Target, ADP-ribosyl-(dinitrogen reductase) hydrolase from Pseudomonadota: MVTRHKVSEAEIHEAFASRDGGILEDTRAENRTIPPTLWFIAETFKGRLLKIVFIQDGENTIIKTAYEPNREEIRIYDKYKD

Starting nanobody, numbered sequentially along the chain: QVQLQESGGGLVQAGGSLRLSCTVSGRISSDYNMGWFRQAAGKGREFVAAMMSFPNFTYHTDSVKGRFTISKDSAKNTMYLQMNSLKPEDTAVYYCAHRVPGRGTRIRERYDNWGQGTQVTVSS

Modelled complex:
């Protein structure tokens, strides 16, 4: 089932603030970017689990997408986050 | 290991302003989160505001949005909380807190280094 709940700017900031794992790079060849696309999974303060995908271009943080991750994405993050 | 020292608390009339400082010393990682929490007498500790070394995002809880601003001076390893339009309900001990992401399972608050606190008292 696909959630239709929009992710607010506040929730994205909360996910960054609560991040407890590392930031991962998307290294798949078809998605490789310059600067690289980065991602992590974290909870909002109310416990909503989010995947945050972004690019860091100098001092500019560009949010590409944010959404509730599926089980496979959570498994991958848990495997590589440390 | 980091050490945190708060300053800038005191007594202020409602409508007034204070700026809290949190000086960070010790082994400072390039990837960290910092925040301000507060605890009123007889109540639990409440999140106020947070920032990260990266990215340059900040968050403020709803009750302080528009009145409080978290910021940093990286050259001085100091975090600030500018508190404007203070209300009696802002009266609390304010704590700064620090954590390094990626250090495994953490307590639900996700911060493992805390200052000793600074009292802010807002009179009517």
């Amino acid at each position: 089932m696909v959630t239709r709940h929009k992710v607010s700017e506040a929730e994205i900031h909360e996910a960054f603030a609560s991040r407890d794992g590392g930031i991962l790079e998307d290294t798949r060849a078809e998605n490789r970017t310059i600067p690289p696309t980065l991602w992590f999974i974290a909870e909002t303060f109310k416990g909503r689990l989010l995947k945050i995908v972004f690019i860091q271009d100098g001092e500019n943080t560009i949010i590409k997408t944010a959404y509730e991750p599926n089980r496979e994405e959570i498994r991958i993050y848990d495997k590589y986050k440390d | 290991q980091v050490q945190l020292q708060e300053s800038g608390g005191g007594l202020v009339q409602a409508g007034g302003s204070l700026r809290l400082s949190c000086t960070v010393s010790g082994r400072i990682s390039s990837d960290y989160n910092m925040g301000w929490f507060r605890q009123a007498a007889g109540k639990g500790r409440e999140f106020v505001a947070a920032m990260m070394s990266f990215p340059n995002f900040t968050y403020h809880t709803d009750s302080v949005k528009g009145r409080f601003t978290i910021s940093k001076d990286s050259a001085k390893n100091t975090m600030y909380l500018q508190m404007n339009s203070l209300k009696p309900e802002d009266t609390a001990v304010y704590y700064c807190a620090h954590r390094v992401p990626g250090r495994g399972t953490r307590i639900r608050e996700r911060y493992d280094n805390w200052g000793q606190g600074t009292q802010v008292t807002v009179s009517s």

All structures and outcomes here are computed, and no effect on binding has been tested experimentally.

## Round 1: positions 101 and 110

P101N+R110M in the binder's CDR3 ranks about the same as the starting design, which remains the reference. Neither can be placed reliably on the target, so there are no contacts to interpret.

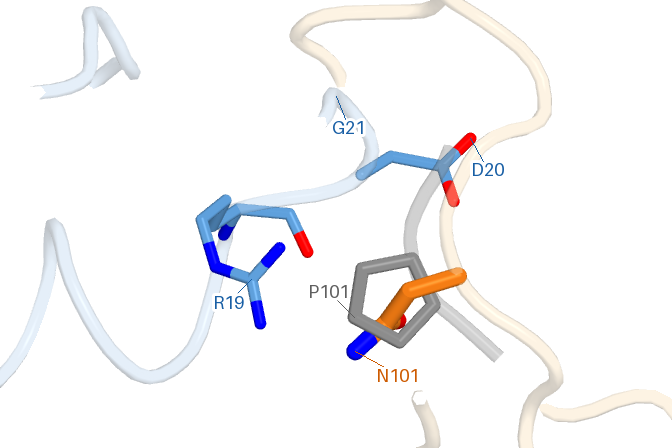
P101N near target R19, D20 and G21, with the old side chain gray, the new one orange and target residues blue. Each close-up shows one of several predicted models, with close polar atoms joined by dashes; the description keeps to bonds found in a majority of the models.

## Round 2: positions 102 and 106

G102P+R106E, also in CDR3, ranks worse and is dropped. Proline restricts the backbone and glutamate reverses a charge, but with the binding mode still uncertain, the cause is unknown.

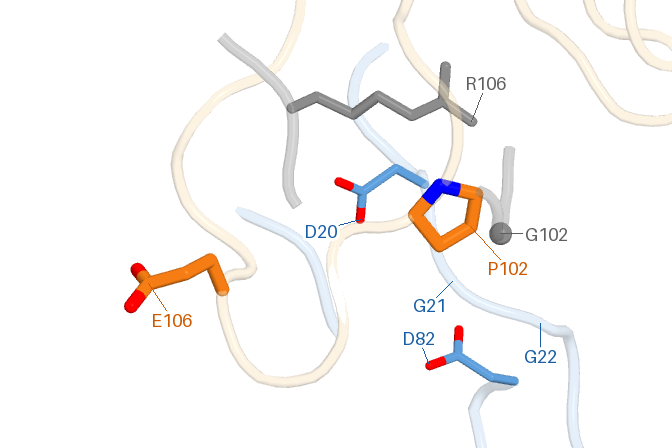
G102P+R106E with target D20, G21, G22 and D82.

## Round 3: positions 50 and 57

A50I+F57I in CDR2 ranks far better and becomes the reference. The nanobody now has a well-defined placement, with I50 against target A17 and I57 against target F16 and T61. Branched aliphatic side chains plausibly suit this largely nonpolar patch, although their separate contributions are unknown.

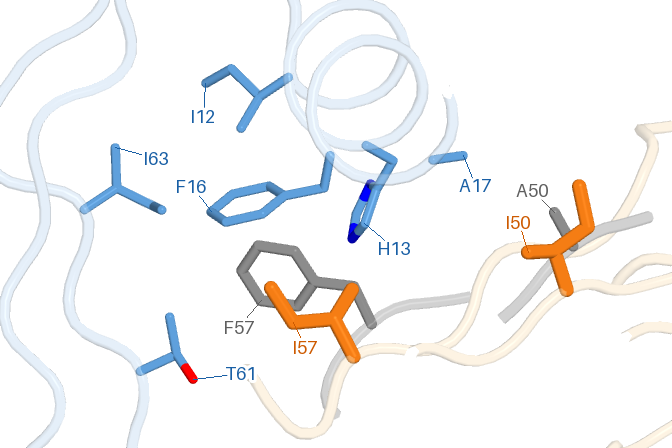
A50I+F57I with target H13, F16, A17 and T61.

## Round 4: position 109

E109F in CDR3 is predicted to be tolerated, with no real change in rank. The glutamate has no persistent partner, whereas the new ring rests on target F45. This extra contact brings no evident gain and is not kept.

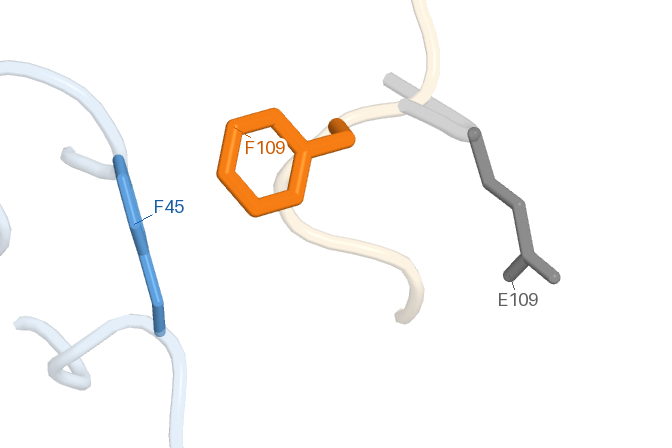
E109F beside target F45, with the old binder overlaid on the new pose.

## Round 5: positions 56 and 105

N56K+T105V is expected to reduce affinity and is discarded. In CDR2, N56 hydrogen-bonds to target E59, while lysine finds no steady partner despite its complementary charge. CDR3 position 105 only grazes the target with either residue. Binder F54 also loses contact with target F54, and binder Y59 with target E14, suggesting a wider disturbance of CDR2.

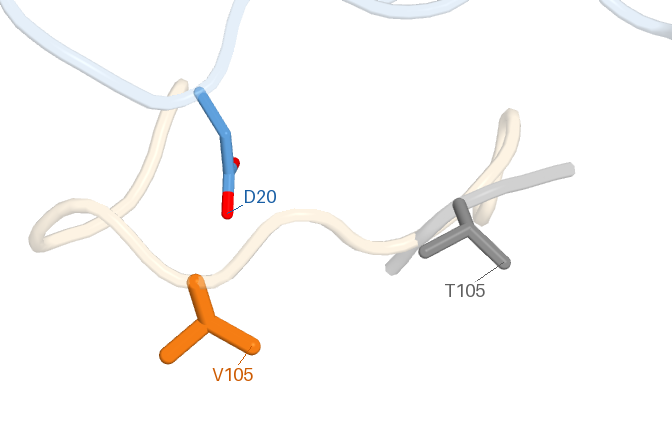
T105V near target D20, with the old binder overlaid on the new pose.

## Round 6: position 54

F54N alone ranks far worse. In the reference, this CDR2 phenylalanine nestles against target I23, L38, F54 and Q56; with asparagine, the model cannot settle on a binding mode. A small polar amide probably cannot replace the ring's broad hydrophobic surface, so the phenylalanine stays.

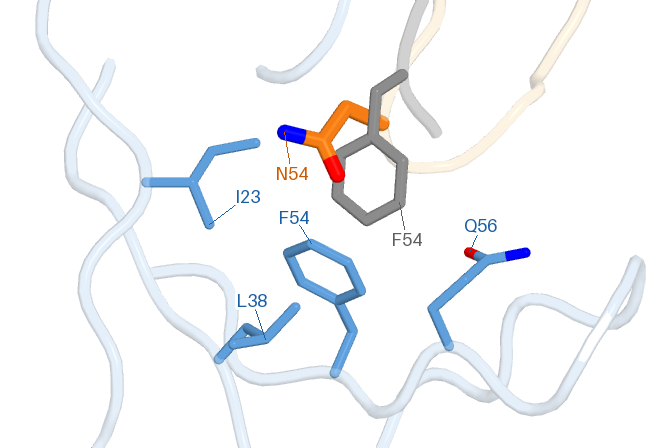
F54N laid onto the reference pose, with target I23, L38, F54 and Q56.

## Round 7: position 59

The Y59S variant is expected to be a weaker binder and is set aside. This CDR2 tyrosine lies against target H13, E14 and F45 and hydrogen-bonds to E14. Serine retains only the H13 contact, apparently being too short to span the rest.

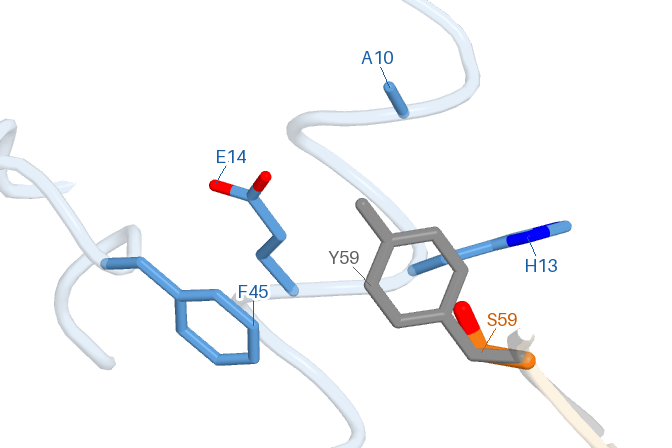
Y59S with target H13, E14 and F45.

## Round 8: positions 102 and 104

G102H+G104R in CDR3 ranks level with the reference and is not adopted. Binder G102 forms a main-chain hydrogen bond with target D20, while histidine instead touches target G22 and bonds to its backbone. Position 104 merely brushes the target before and after. Binder F54 gains a backbone hydrogen bond to target R19, but binder P101 leaves target D20, so gains and losses may cancel.

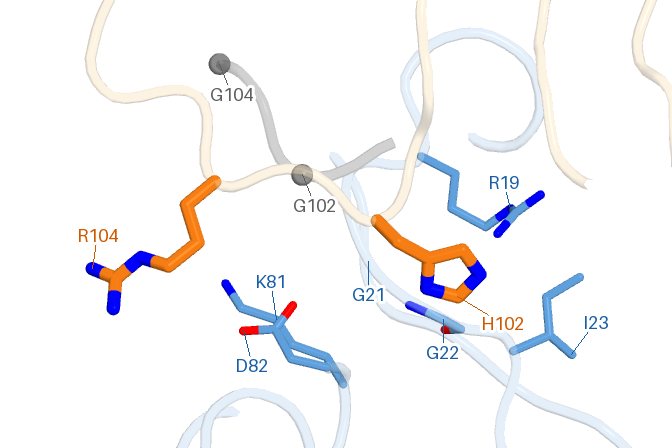
G102H+G104R with target R19, G22 and D82, the old binder overlaid on the new pose.

## Round 9: position 55

P55L is predicted to be severely damaging and is rejected. The CDR2 proline fits against target F16, F54 and T61, and the leucine variant has no dependable placement. Since leucine is also hydrophobic, proline's compact shape or its restraint of the loop is probably what matters.

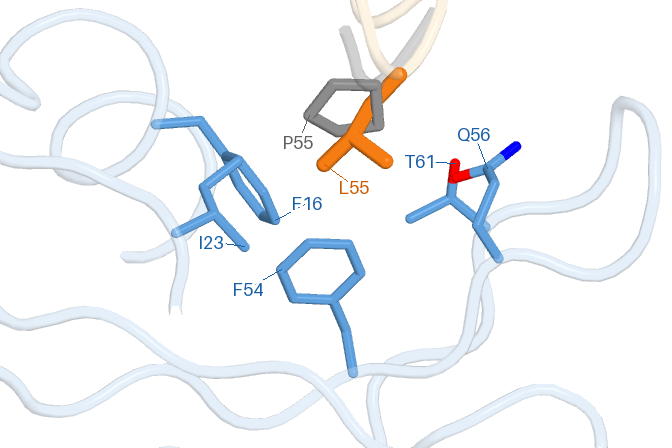
P55L laid onto the reference pose, with target F16, F54 and T61.

## Round 10: positions 52 and 55

M52Y+P55L in CDR2 ranks far below the reference, which stands. Binder M52 contacts target F16 and A17 beforehand, but the variant's position on the target is unresolved. P55L has this effect by itself, so the round shows only that tyrosine does not rescue it.

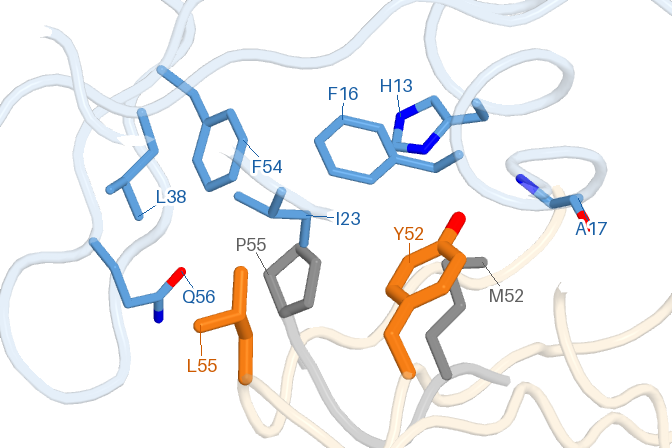
M52Y+P55L with target F16, A17 and F54.

## Round 11: positions 57 and 99

I57W+R99Y is expected to weaken binding and is not retained. Tryptophan keeps the isoleucine's contacts with target F16 and T61 and adds H13. In CDR3, R99 forms a salt bridge with target D20 and hydrogen bonds to the target backbone at A17 and R19; tyrosine preserves only the R19 bond. Binder R110 gains contact with target D20, while binder F54 loses target L38. Either the missing charge or the added bulk could be responsible.

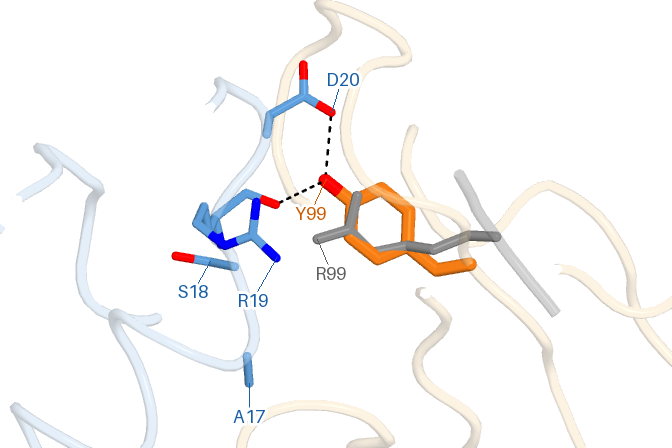
R99Y with target A17, S18, R19 and D20.

## Round 12: positions 52 and 107

M52P+I107G is predicted to be advantageous and becomes the reference. Proline only skims target F16, where methionine contacts both F16 and A17, and CDR3 position 107 has no lasting contact either way. Target H13 now meets binder I57 and hydrogen-bonds to the backbone of binder T58, while binder Y59 gives up its H13 contact and its hydrogen bond to target E14. The benefit may come from loop shape, through either substitution.

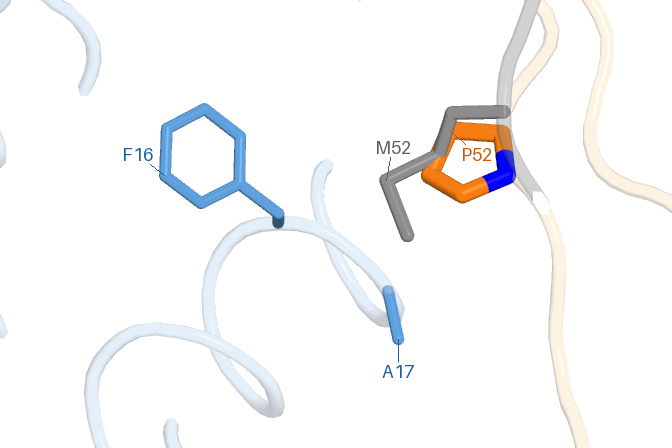
M52P with target F16 and A17.

## Round 13: positions 59 and 108

With Y59F+R108Y, the design ranks far worse, and neither substitution is kept. Binder residue 59 moves from target E14 and F45 to H13 and F16. In CDR3, R108 lies against target F45 and hydrogen-bonds to its backbone, while tyrosine makes no stable contact. Binder F54 also loses target L38 and Q56, and binder P55 loses target T61. Releasing F45 from both sides may loosen the whole interface.

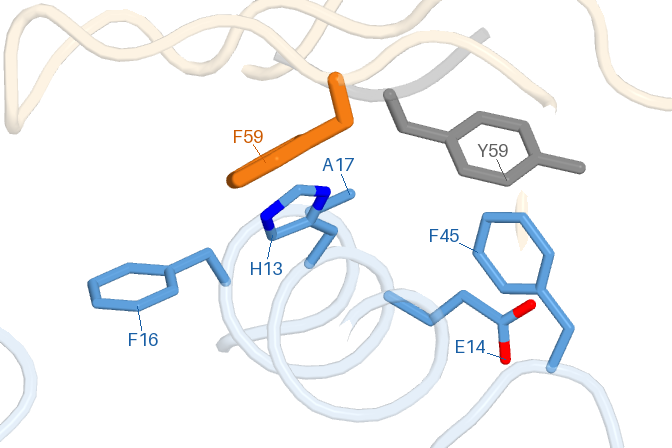
Y59F with target H13, E14, F16 and F45.

## Round 14: position 33

N33I in CDR1 is expected to enhance affinity greatly and becomes the reference. Asparagine hydrogen-bonds to the backbone of target A17, whereas isoleucine leans on target R19, plausibly along the arginine's aliphatic stem. Binder P101 gains contact with target G21, and binder R99 loses a hydrogen bond to the backbone of target S18. Nonpolar packing seems to outweigh the lost bonds.

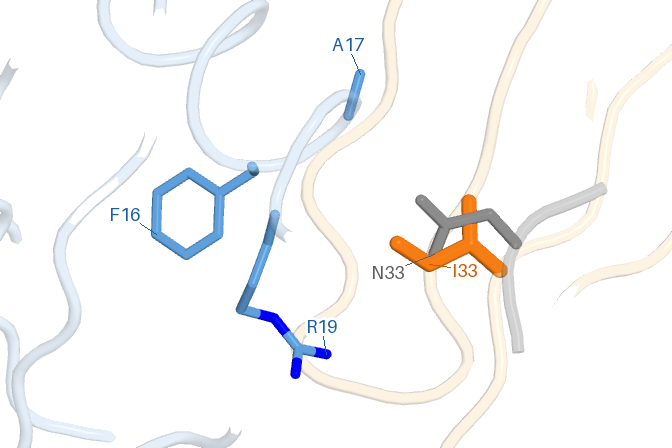
N33I with target F16, A17 and R19.

## Round 15: positions 57 and 107

I57F+G107I restores two starting residues and is expected to give a much weaker binder, leaving the reference unchanged. Phenylalanine keeps target H13 and F16 but loses T61, and position 107 still has no steady partner. The nanobody shifts: its P101 replaces I33 against target R19, its F54 leaves target L38, and its P55 leaves target F54. The ring may fit poorly, though an indirect effect of I107 is also possible.

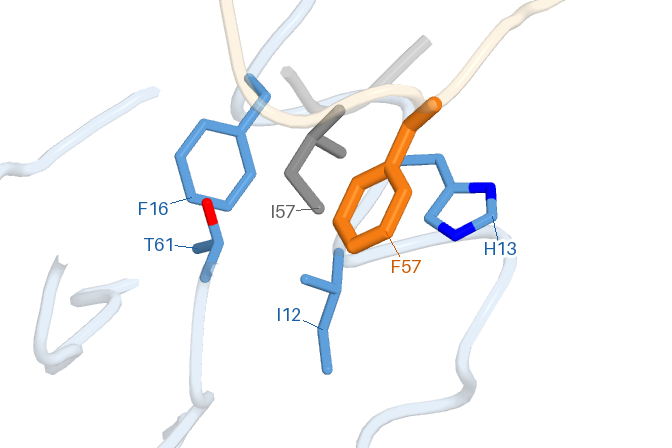
I57F with target H13, F16 and T61.

## Round 16: positions 54 and 55

F54T+P55D ranks far worse and is discarded. The original CDR2 pair covers target F16, I23, L38, F54, Q56 and T61, but the variant cannot be positioned with confidence. A small polar residue and a carboxylate are likely poor partners for this mostly hydrophobic surface.

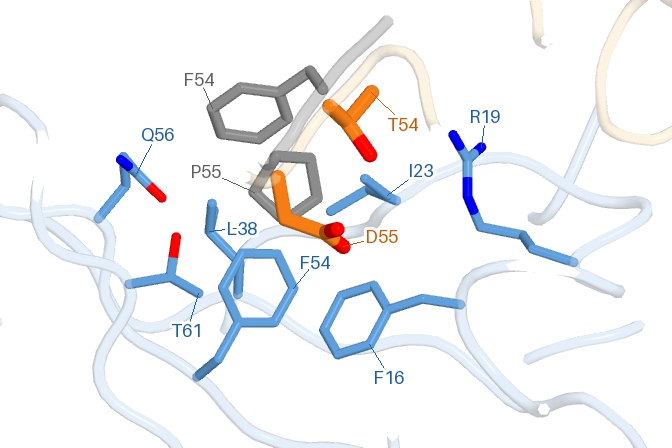
F54T+P55D laid onto the reference pose, with target F16, I23, L38, F54 and T61.

## Round 17: positions 54 and 57

F54N+I57L is predicted to be highly damaging and is not carried forward. The placement that sets binder F54 against target I23, L38, F54 and Q56, and binder I57 against target H13, F16 and T61, is no longer reliable. F54N alone does this in round 6, so leucine's own effect remains open.

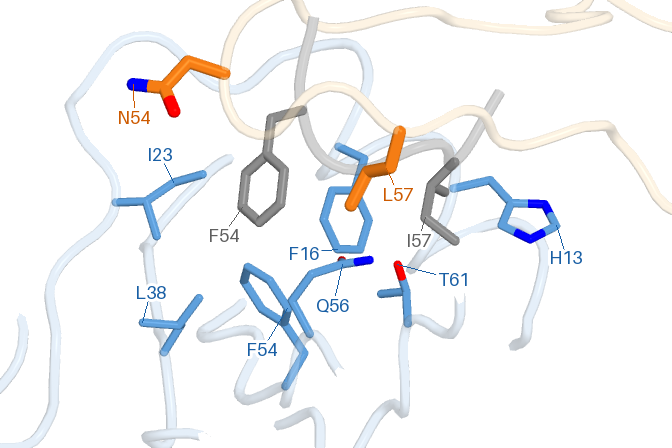
F54N+I57L with target H13, F16, I23, L38, F54 and T61.

## What the target wants

The best design comes from round 14, carries N33I+A50I+M52P+F57I+I107G, and ranks far better than the start, with a confidently modelled interface.

Final sequence: QVQLQESGGGLVQAGGSLRLSCTVSGRISSDYIMGWFRQAAGKGREFVAIMPSFPNITYHTDSVKGRFTISKDSAKNTMYLQMNSLKPEDTAVYYCAHRVPGRGTRGRERYDNWGQGTQVTVSS

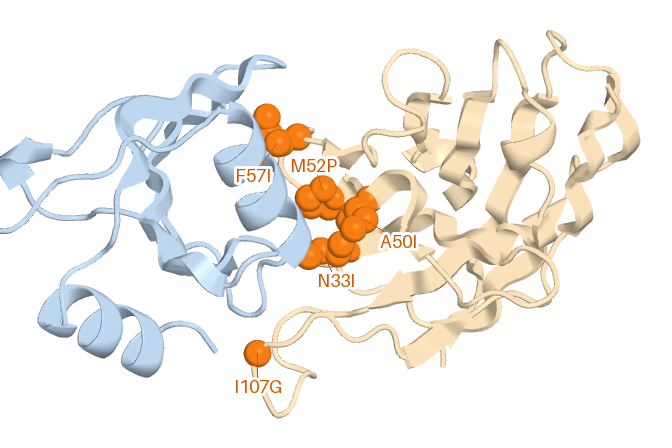
The final complex, with the target pale blue, the binder pale orange and side chains that differ from the start as orange spheres.

The predictions favor a hydrophobic CDR2 core: an aromatic F54 against target I23, L38, F54 and Q56, and a compact P55 against target F16, F54 and T61. Binder I50 and I57 extend this packing over target H13, F16 and A17, and binder Y59 supplies a large ring across target E14 and F45. Binder P52 and G107 are favored as a pair.

At the target's R19 to G21 loop, the models favor a nonpolar binder residue at 33, with binder D31 forming a salt bridge to R19 and binder R99 another to D20. Binder P101 rests on this loop, and binder G102 hydrogen-bonds to it through the main chain.

The predictions argue most clearly against small polar residues at binder positions 54 and 59 and against replacing P55. Aromatics at 57 and the loss of N56, R99 or R108 also look unfavorable, though each is tested only alongside another substitution. Added contacts from binder positions 102, 104 and 109 bring no predicted gain.